Scientist: The target is an AraC effector-binding domain-containing protein from Microbacterium, possibly a single domain of it.

Target sequence: MSALEISEKPLPYVRLATLTEKVDTQPEVAAVVGPLFDRVADALLASGATPGLPIAEYDMDRHGVRITVGFTYDGPAIDGLVIVELPAVESAFTATHHGSMATIDDSWGAVNAAITERGAAAVGPCREVYLQSESEDQADWITELQQPVSAS

Starting minibinder sequence: MDEELIKEIAEEFLRIVEEHPGDTKKKREALEKLMDKVLKKGFSKEEVLEYLDYAYDRAWDEIPPNLNQALYLVRGIAQEIVAKYYQ

Computed backbone of the complex, before any changes:
Amino acid sequence: MSALEISEKPLPYVRLATLTEKVDTQPEVAAVVGPLFDRVADALLASGATPGLPIAEYDMDRHGVRITVGFTYDGPAIDGLVIVELPAVESAFTATHHGSMATIDDSWGAVNAAITERGAAAVGPCREVYLQSESEDQADWITELQQPVSAS
Amino acid sequence: MDEELIKEIAEEFLRIVEEHPGDTKKKREALEKLMDKVLKKGFSKEEVLEYLDYAYDRAWDEIPPNLNQALYLVRGIAQEIVAKYYQ
């Protein structure tokens, strides 16, 4: 198995059509994300739009996590969805996670360890970009992990 | 509530986060050992969960933000262990 490769790069501005859910202290994030993406995709398709690249943002505090999921989208407002603009950032630690979401916490652990080793500080919400997620078999999934950091 | 036990759990949460980066399996193994000790004290399910929440809150005040996600995972695994024990 190849070691997880971690890169430091800027992130572009992204405009998303989204829904948001807050999960408190329960470890049920995975159960919420899929249905939430389905709701956004359905609303986009009903409006005549094709869903773009799926992206999730996780804004964590001591009480829980606010999950915003959506698809890249450059059209007008859509009833029932919220347009969210994710800012461009100068630096983020990133990694490409291959395979099941069940193992994604190990990849995040490696990203966060790299941030610590570099003497950098994580700032703001992290993001997951689902580069390949069409198969029901998650073994073929490809997810880019993105954690914005402050310049050290 | 036993303040010393809260401190002990919090210190162990911090140790596990620091010592096992990127290794959920080793975190789980260490948490199984911690929770075996805690659960044998004879608390109710609700009491143990309250201890975990107080310990988590204490650890959150000490941890660098880089490691917030790891601390969240550690509490989640501990809560899962508690749920299985009281089934």

Colleague: All structures and binding effects here are computed, not measured.

Scientist: What does T24K do, in the binder's second helix?

Colleague: It is predicted to destabilize the complex. Binder Thr24 hydrogen-bonds to target Asp106 through both backbone and side chain. Lysine gives no reliable pose, so the fate of those bonds is unclear. The start remains the working design.

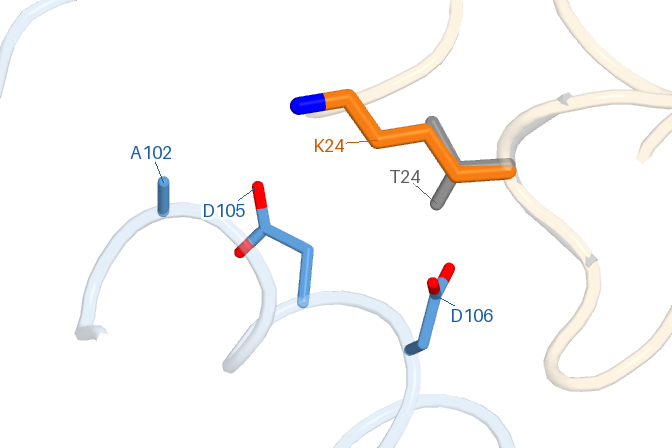
T24K near target Asp105 and Asp106, with the old side chain gray, the new one orange and target residues blue. Here and below, any dashes link polar atoms that lie close in one sampled model; the discussion ignores those that don't recur across predictions.

Scientist: And G76D, in the fourth helix?

Colleague: Predicted binding is reduced. Binder Gly76 just grazes target Pro27. The variant cannot be placed confidently, but a charged side chain may fit poorly so near that nonpolar ring.

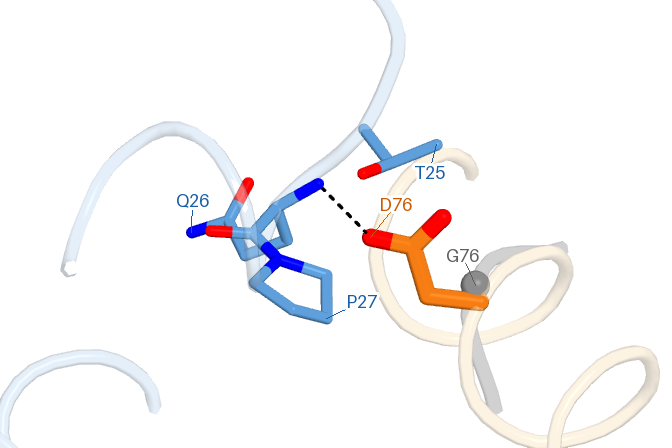
G76D beside target Thr25, Gln26 and Pro27.

Scientist: What about N66Y, in the loop before that helix?

Colleague: The calculation disfavors it. Binder Asn66 rests against target Ile115 and hydrogen-bonds to Thr116 and the backbone of Ala120 and Ala122. The new pose is uncertain, but a bulky ring probably cannot reproduce the small amide's bonds.

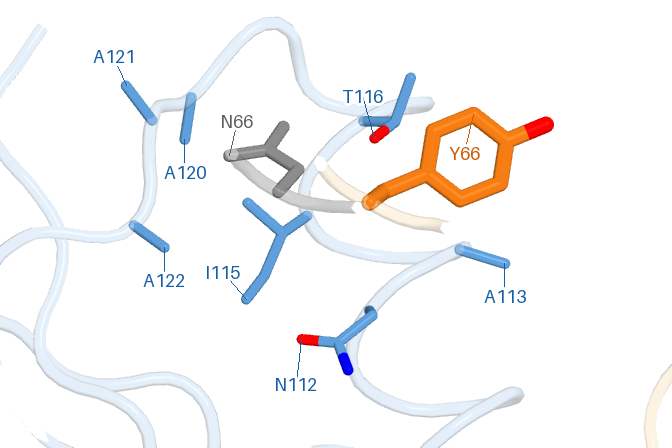
N66Y with target Ile115, Thr116, Ala120 and Ala122.

Scientist: How does Y56M+N66S+Y72R fare?

Colleague: It scores below the working design. Besides replacing Asn66, it removes two binder tyrosines. Tyr56, in the third helix, lies against target Arg62 and bonds to its backbone. Tyr72, in the fourth, bonds to the backbone of target Asp24 and covers Met60 and Gly64. No dependable pose emerges, and no single mutation can be blamed.

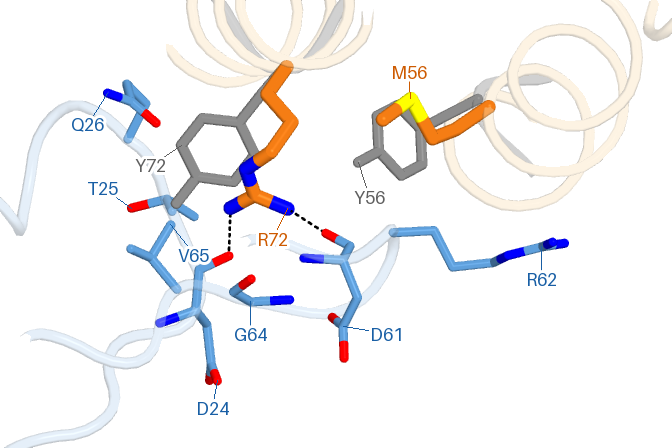
Y72R and Y56M near target Asp24, Arg62 and Gly64.

Scientist: What happens with L73M, in the fourth helix?

Colleague: It is computed to be unfavorable. Binder Leu73 sits against target Asp105. Methionine is also hydrophobic, so leucine's branched shape may matter, though the variant's geometry is unresolved.

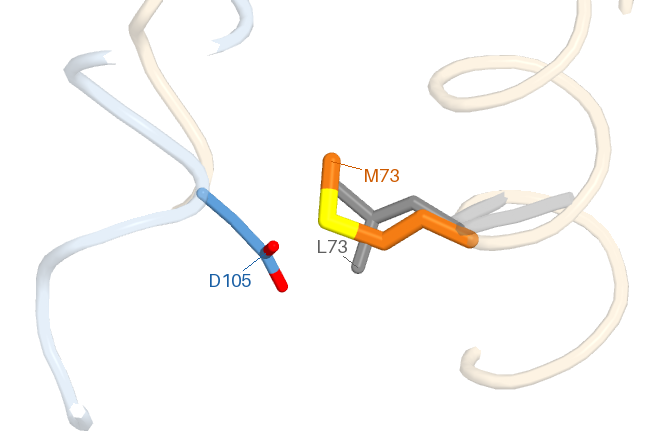
L73M beside target Asp105.

Scientist: And the loop mutation P65F?

Colleague: Predicted binding is reduced. Binder Pro65 has no consistent target contact, and phenylalanine yields no trustworthy pose, so contacts don't explain this. Proline may help hold neighboring Asn66 in position.

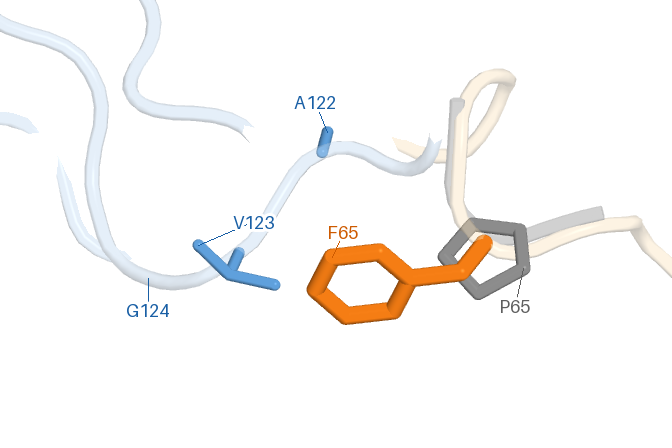
P65F near target Ala122, Val123 and Gly124.

Scientist: What does Y72F do?

Colleague: It is predicted to stabilize the complex greatly, and it enters the working design. Binder Phe72 gives up the hydrogen bond to target Asp24, keeps Met60 and Gly64, and now nestles against Asp24, Thr25, Gln26 and Val65. Elsewhere, binder Trp60 gains contact with target Met60, binder Leu73 with target Gln26, and binder Gln79 with target Thr25. Removing the hydroxyl, which is costly to bury, plausibly lets the ring and its helix settle closer.

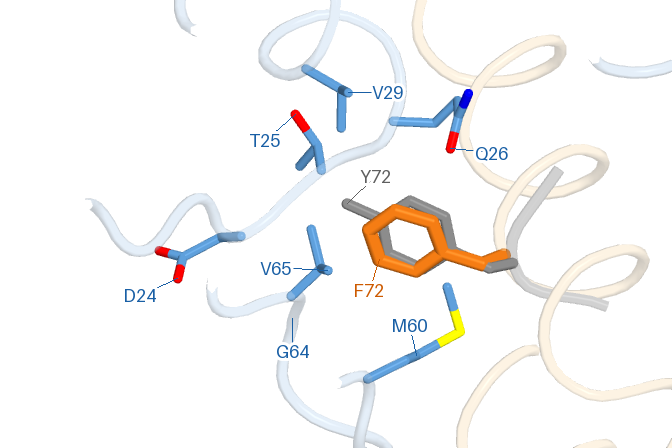
Y72F among target Asp24, Thr25, Gln26, Met60, Gly64 and Val65.

Scientist: From there, how does L73Y compare?

Colleague: It scores far below the working design. Binder Leu73 now touches target Gln26 and Asp105, whereas the tyrosine variant has no reliable placement. Taken with methionine, this suggests a space suited to leucine's size and shape.

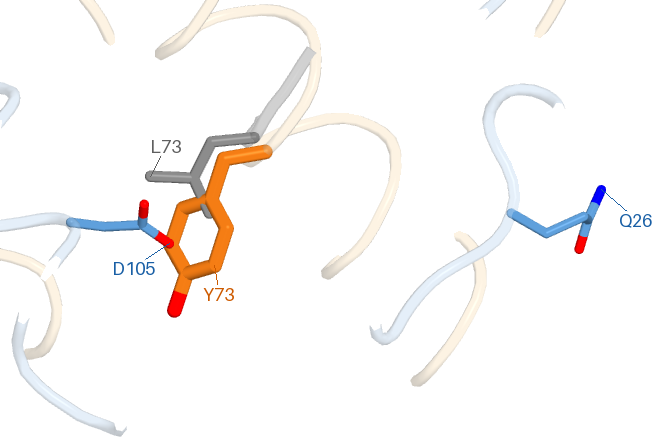
L73Y with target Gln26 and Asp105.

Scientist: What about G22Y+N66V+F72W?

Colleague: The calculation strongly disfavors it. Binder Gly22, in a loop, only skims the target, while Tyr22 lies against target Gly109, Asn112 and Ala113 and bonds to Thr116. Binder Trp72 keeps the ring's contacts and adds a hydrogen bond to target Gln26. However, binder Val66 loses the asparagine's bonds, Thr24 its backbone bond to target Asp106, and binder Gln69 its contact with target Trp108. Those losses may outweigh the gains, but the mutations' effects cannot be separated.

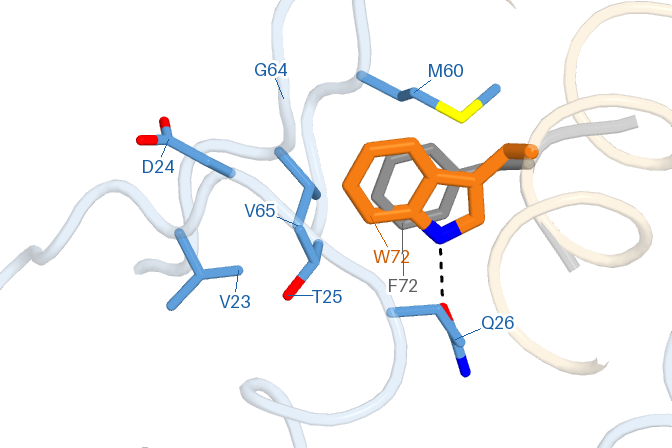
F72W among target Asp24, Gln26, Met60 and Val65.

Scientist: And G22N+W60K+N66W?

Colleague: Predicted binding is sharply reduced, with no credible pose. Binder Trp60, in the third helix, spans target Met60, Asp61 and Arg62, and lysine would bring positive charge near that arginine. The step also removes the binder's Asn66 amide and puts a polar group at 22, so several causes are possible.

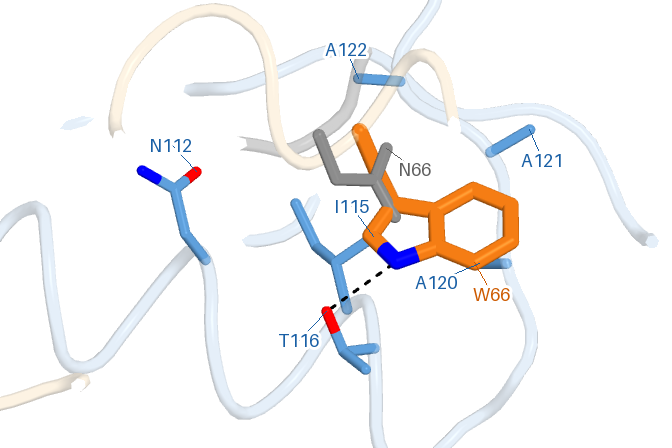
N66W near target Thr116, Ala120 and Ala122.

Scientist: What does G22V do alone?

Colleague: It is favored by the calculation and carried forward. Where glycine only brushes target Asp106, Gly109 and Ala110, binder Val22 makes real contact with Gly109 and Ala110. These small residues leave an open patch on the target helix, which a compact hydrophobic side chain seems to cover well.

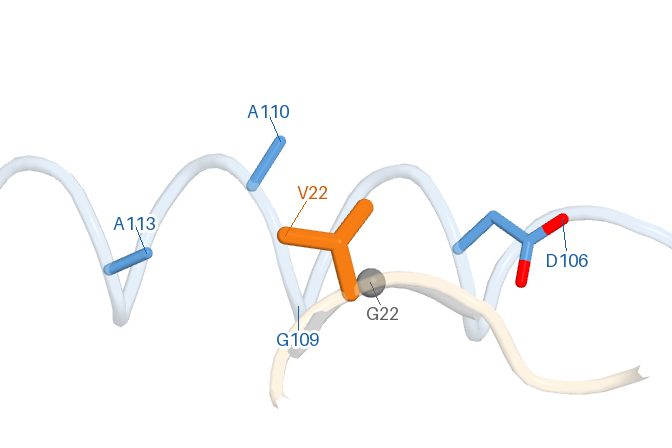
G22V beside target Asp106, Gly109 and Ala110.

Scientist: How about P21L+D23S+P64D, all in loops?

Colleague: Predicted binding is improved, and all three join the working design. Binder Pro21 grazes target Gly109, while Leu21 lies across Gly109 and Ala113. Binder Ser23, like the aspartate, hardly reaches target Asp106, and binder Asp64 gains a faint touch on target Thr116. Added packing or less repulsion from Asp106 could help, but neither is isolated.

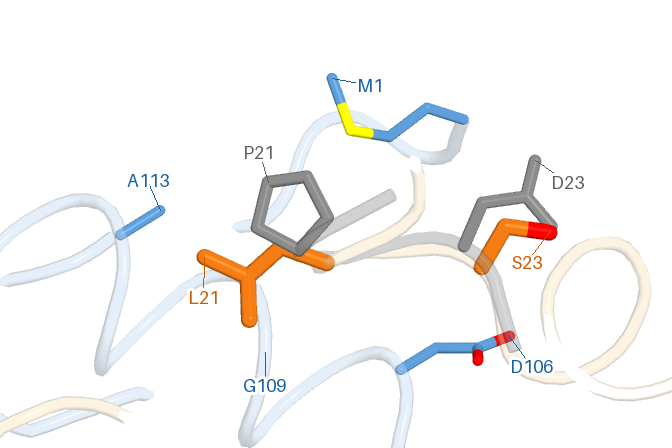
P21L and D23S near target Asp106, Gly109 and Ala113.

Scientist: What follows from W60E?

Colleague: It is predicted to destabilize the complex severely. The indole's broad contact with target Met60, Asp61 and Arg62 shrinks to a glancing touch on Arg62, despite glutamate's complementary charge. Binder Tyr56 and Asp57 each lose a hydrogen bond to that arginine, and binder Val22 leaves target Ala110. The ring apparently supports the surrounding interface.

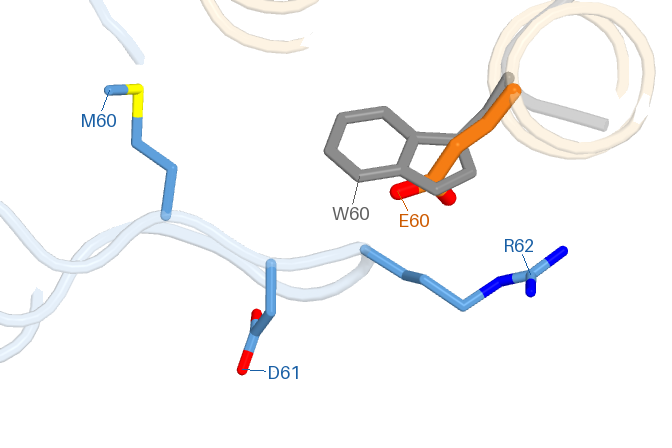
W60E with target Met60, Asp61 and Arg62.

Scientist: And F72D?

Colleague: It is computed to be highly unfavorable. Binder Asp72 bonds to the backbone of target Gln26, but of the ring's packing partners it keeps only Met60. Binder Leu21, Val22 and Tyr56 lose contacts too. As the tyrosine comparison suggests, nonpolar fit seems worth more here than a hydrogen bond.

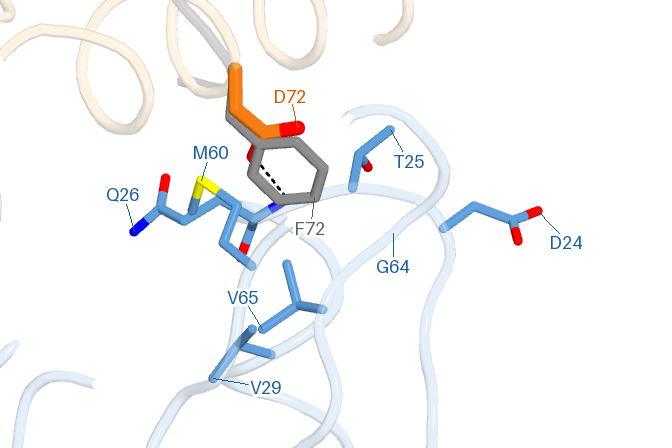
F72D among target Asp24, Gln26, Met60 and Val65.

Scientist: What about E80M, in the fourth helix?

Colleague: Predicted binding is essentially unchanged, so binder Glu80 stays. Both side chains lean on target Pro27, suggesting that this contact doesn't depend on charge.

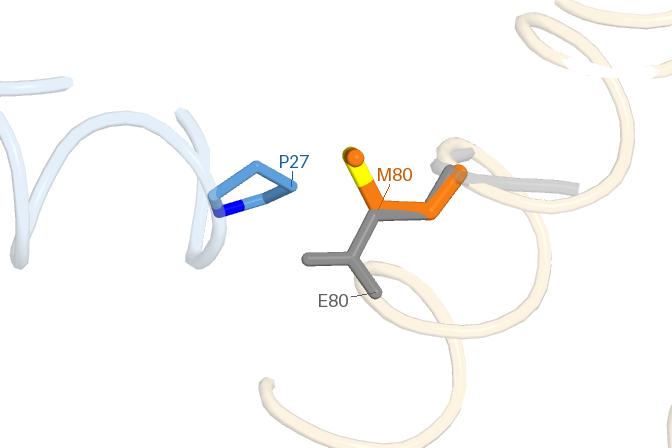
E80M beside target Pro27.

Scientist: How does T24K fare in the current working design?

Colleague: It scores about level, and threonine stays. Binder Lys24 keeps the backbone bond to target Asp106 and trades the side-chain bond for packing and a salt bridge with Asp105, while binder Leu21 loses target Gly109. These changes may cancel. Since the same mutation is disfavored in the starting design, its effect appears to depend on the surrounding sequence.

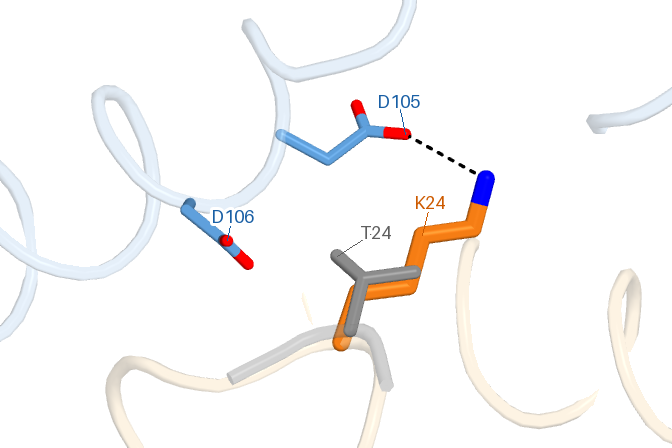
T24K with target Asp105 and Asp106.

Scientist: What does L21Y do?

Colleague: The calculation disfavors it. Binder Tyr21 keeps target Ala113 but loses Gly109. A flat ring may follow this helix surface less closely than leucine does.

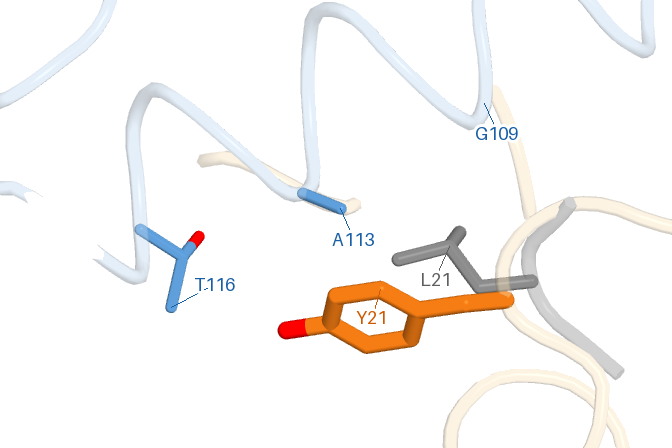
L21Y near target Gly109, Ala113 and Thr116.

Scientist: And V22G+T24S+N68E?

Colleague: That step scores below the working design. Binder Gly22 gives up target Ala110, while binder Ser24 preserves the bonds to target Asp106. Binder position 68, in the fourth helix, only skims target Met60 either way. Binder Asp57, Trp60 and Gln79 also lose contacts. Removing valine is a plausible cause, given G22V alone, but the others may contribute.

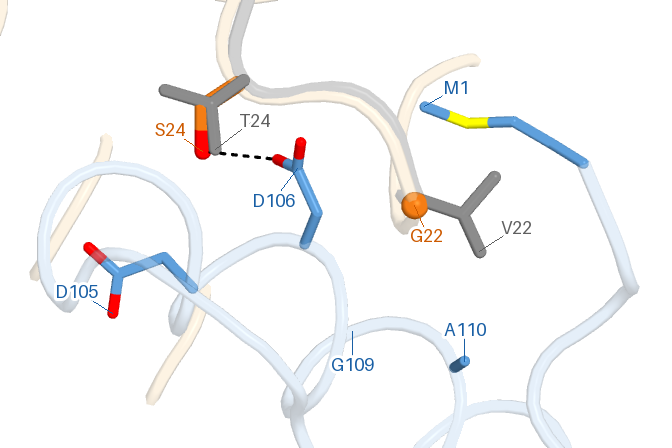
T24S and V22G near target Asp106, Gly109 and Ala110.

Scientist: Which design comes out best overall?

Colleague: The one carrying P21L+G22V+D23S+P64D+Y72F, which scores far above the start and has a confidently predicted interface.

Its sequence: MDEELIKEIAEEFLRIVEEHLVSTKKKREALEKLMDKVLKKGFSKEEVLEYLDYAYDRAWDEIDPNLNQALFLVRGIAQEIVAKYYQ

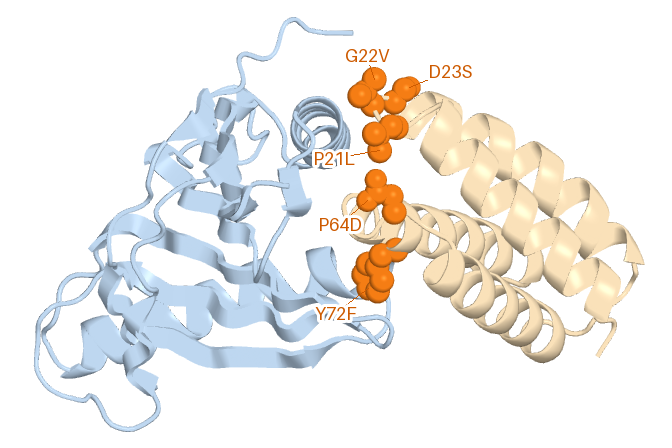
The whole final complex, with the target pale blue, the binder pale orange and side chains that differ from the start as orange spheres.

Scientist: So what does this target want from a binder?

Colleague: Above all, the predictions favor two aromatic anchors: phenylalanine at binder position 72, between the target's Asp24 to Gln26 stretch and Met60, Gly64 and Val65, and tryptophan at binder position 60, across target Met60 to Arg62. Binder Tyr56, Asp57 and Asp61 surround that arginine, the aspartates forming salt bridges, though none is varied alone.

They also favor branched hydrophobic side chains at binder positions 21 and 22, over target Gly109, Ala110 and Ala113, and leucine at binder position 73. For polar contacts, they favor binder Asn66 bonding to target Thr116 and nearby backbone, and a residue at binder position 24 that keeps its backbone bond to target Asp106.

On the binder, they disfavor acidic replacements for either anchor, aspartate at 76, methionine at 73, and the aromatic substitutions tried at 21, 65, 66 and 73.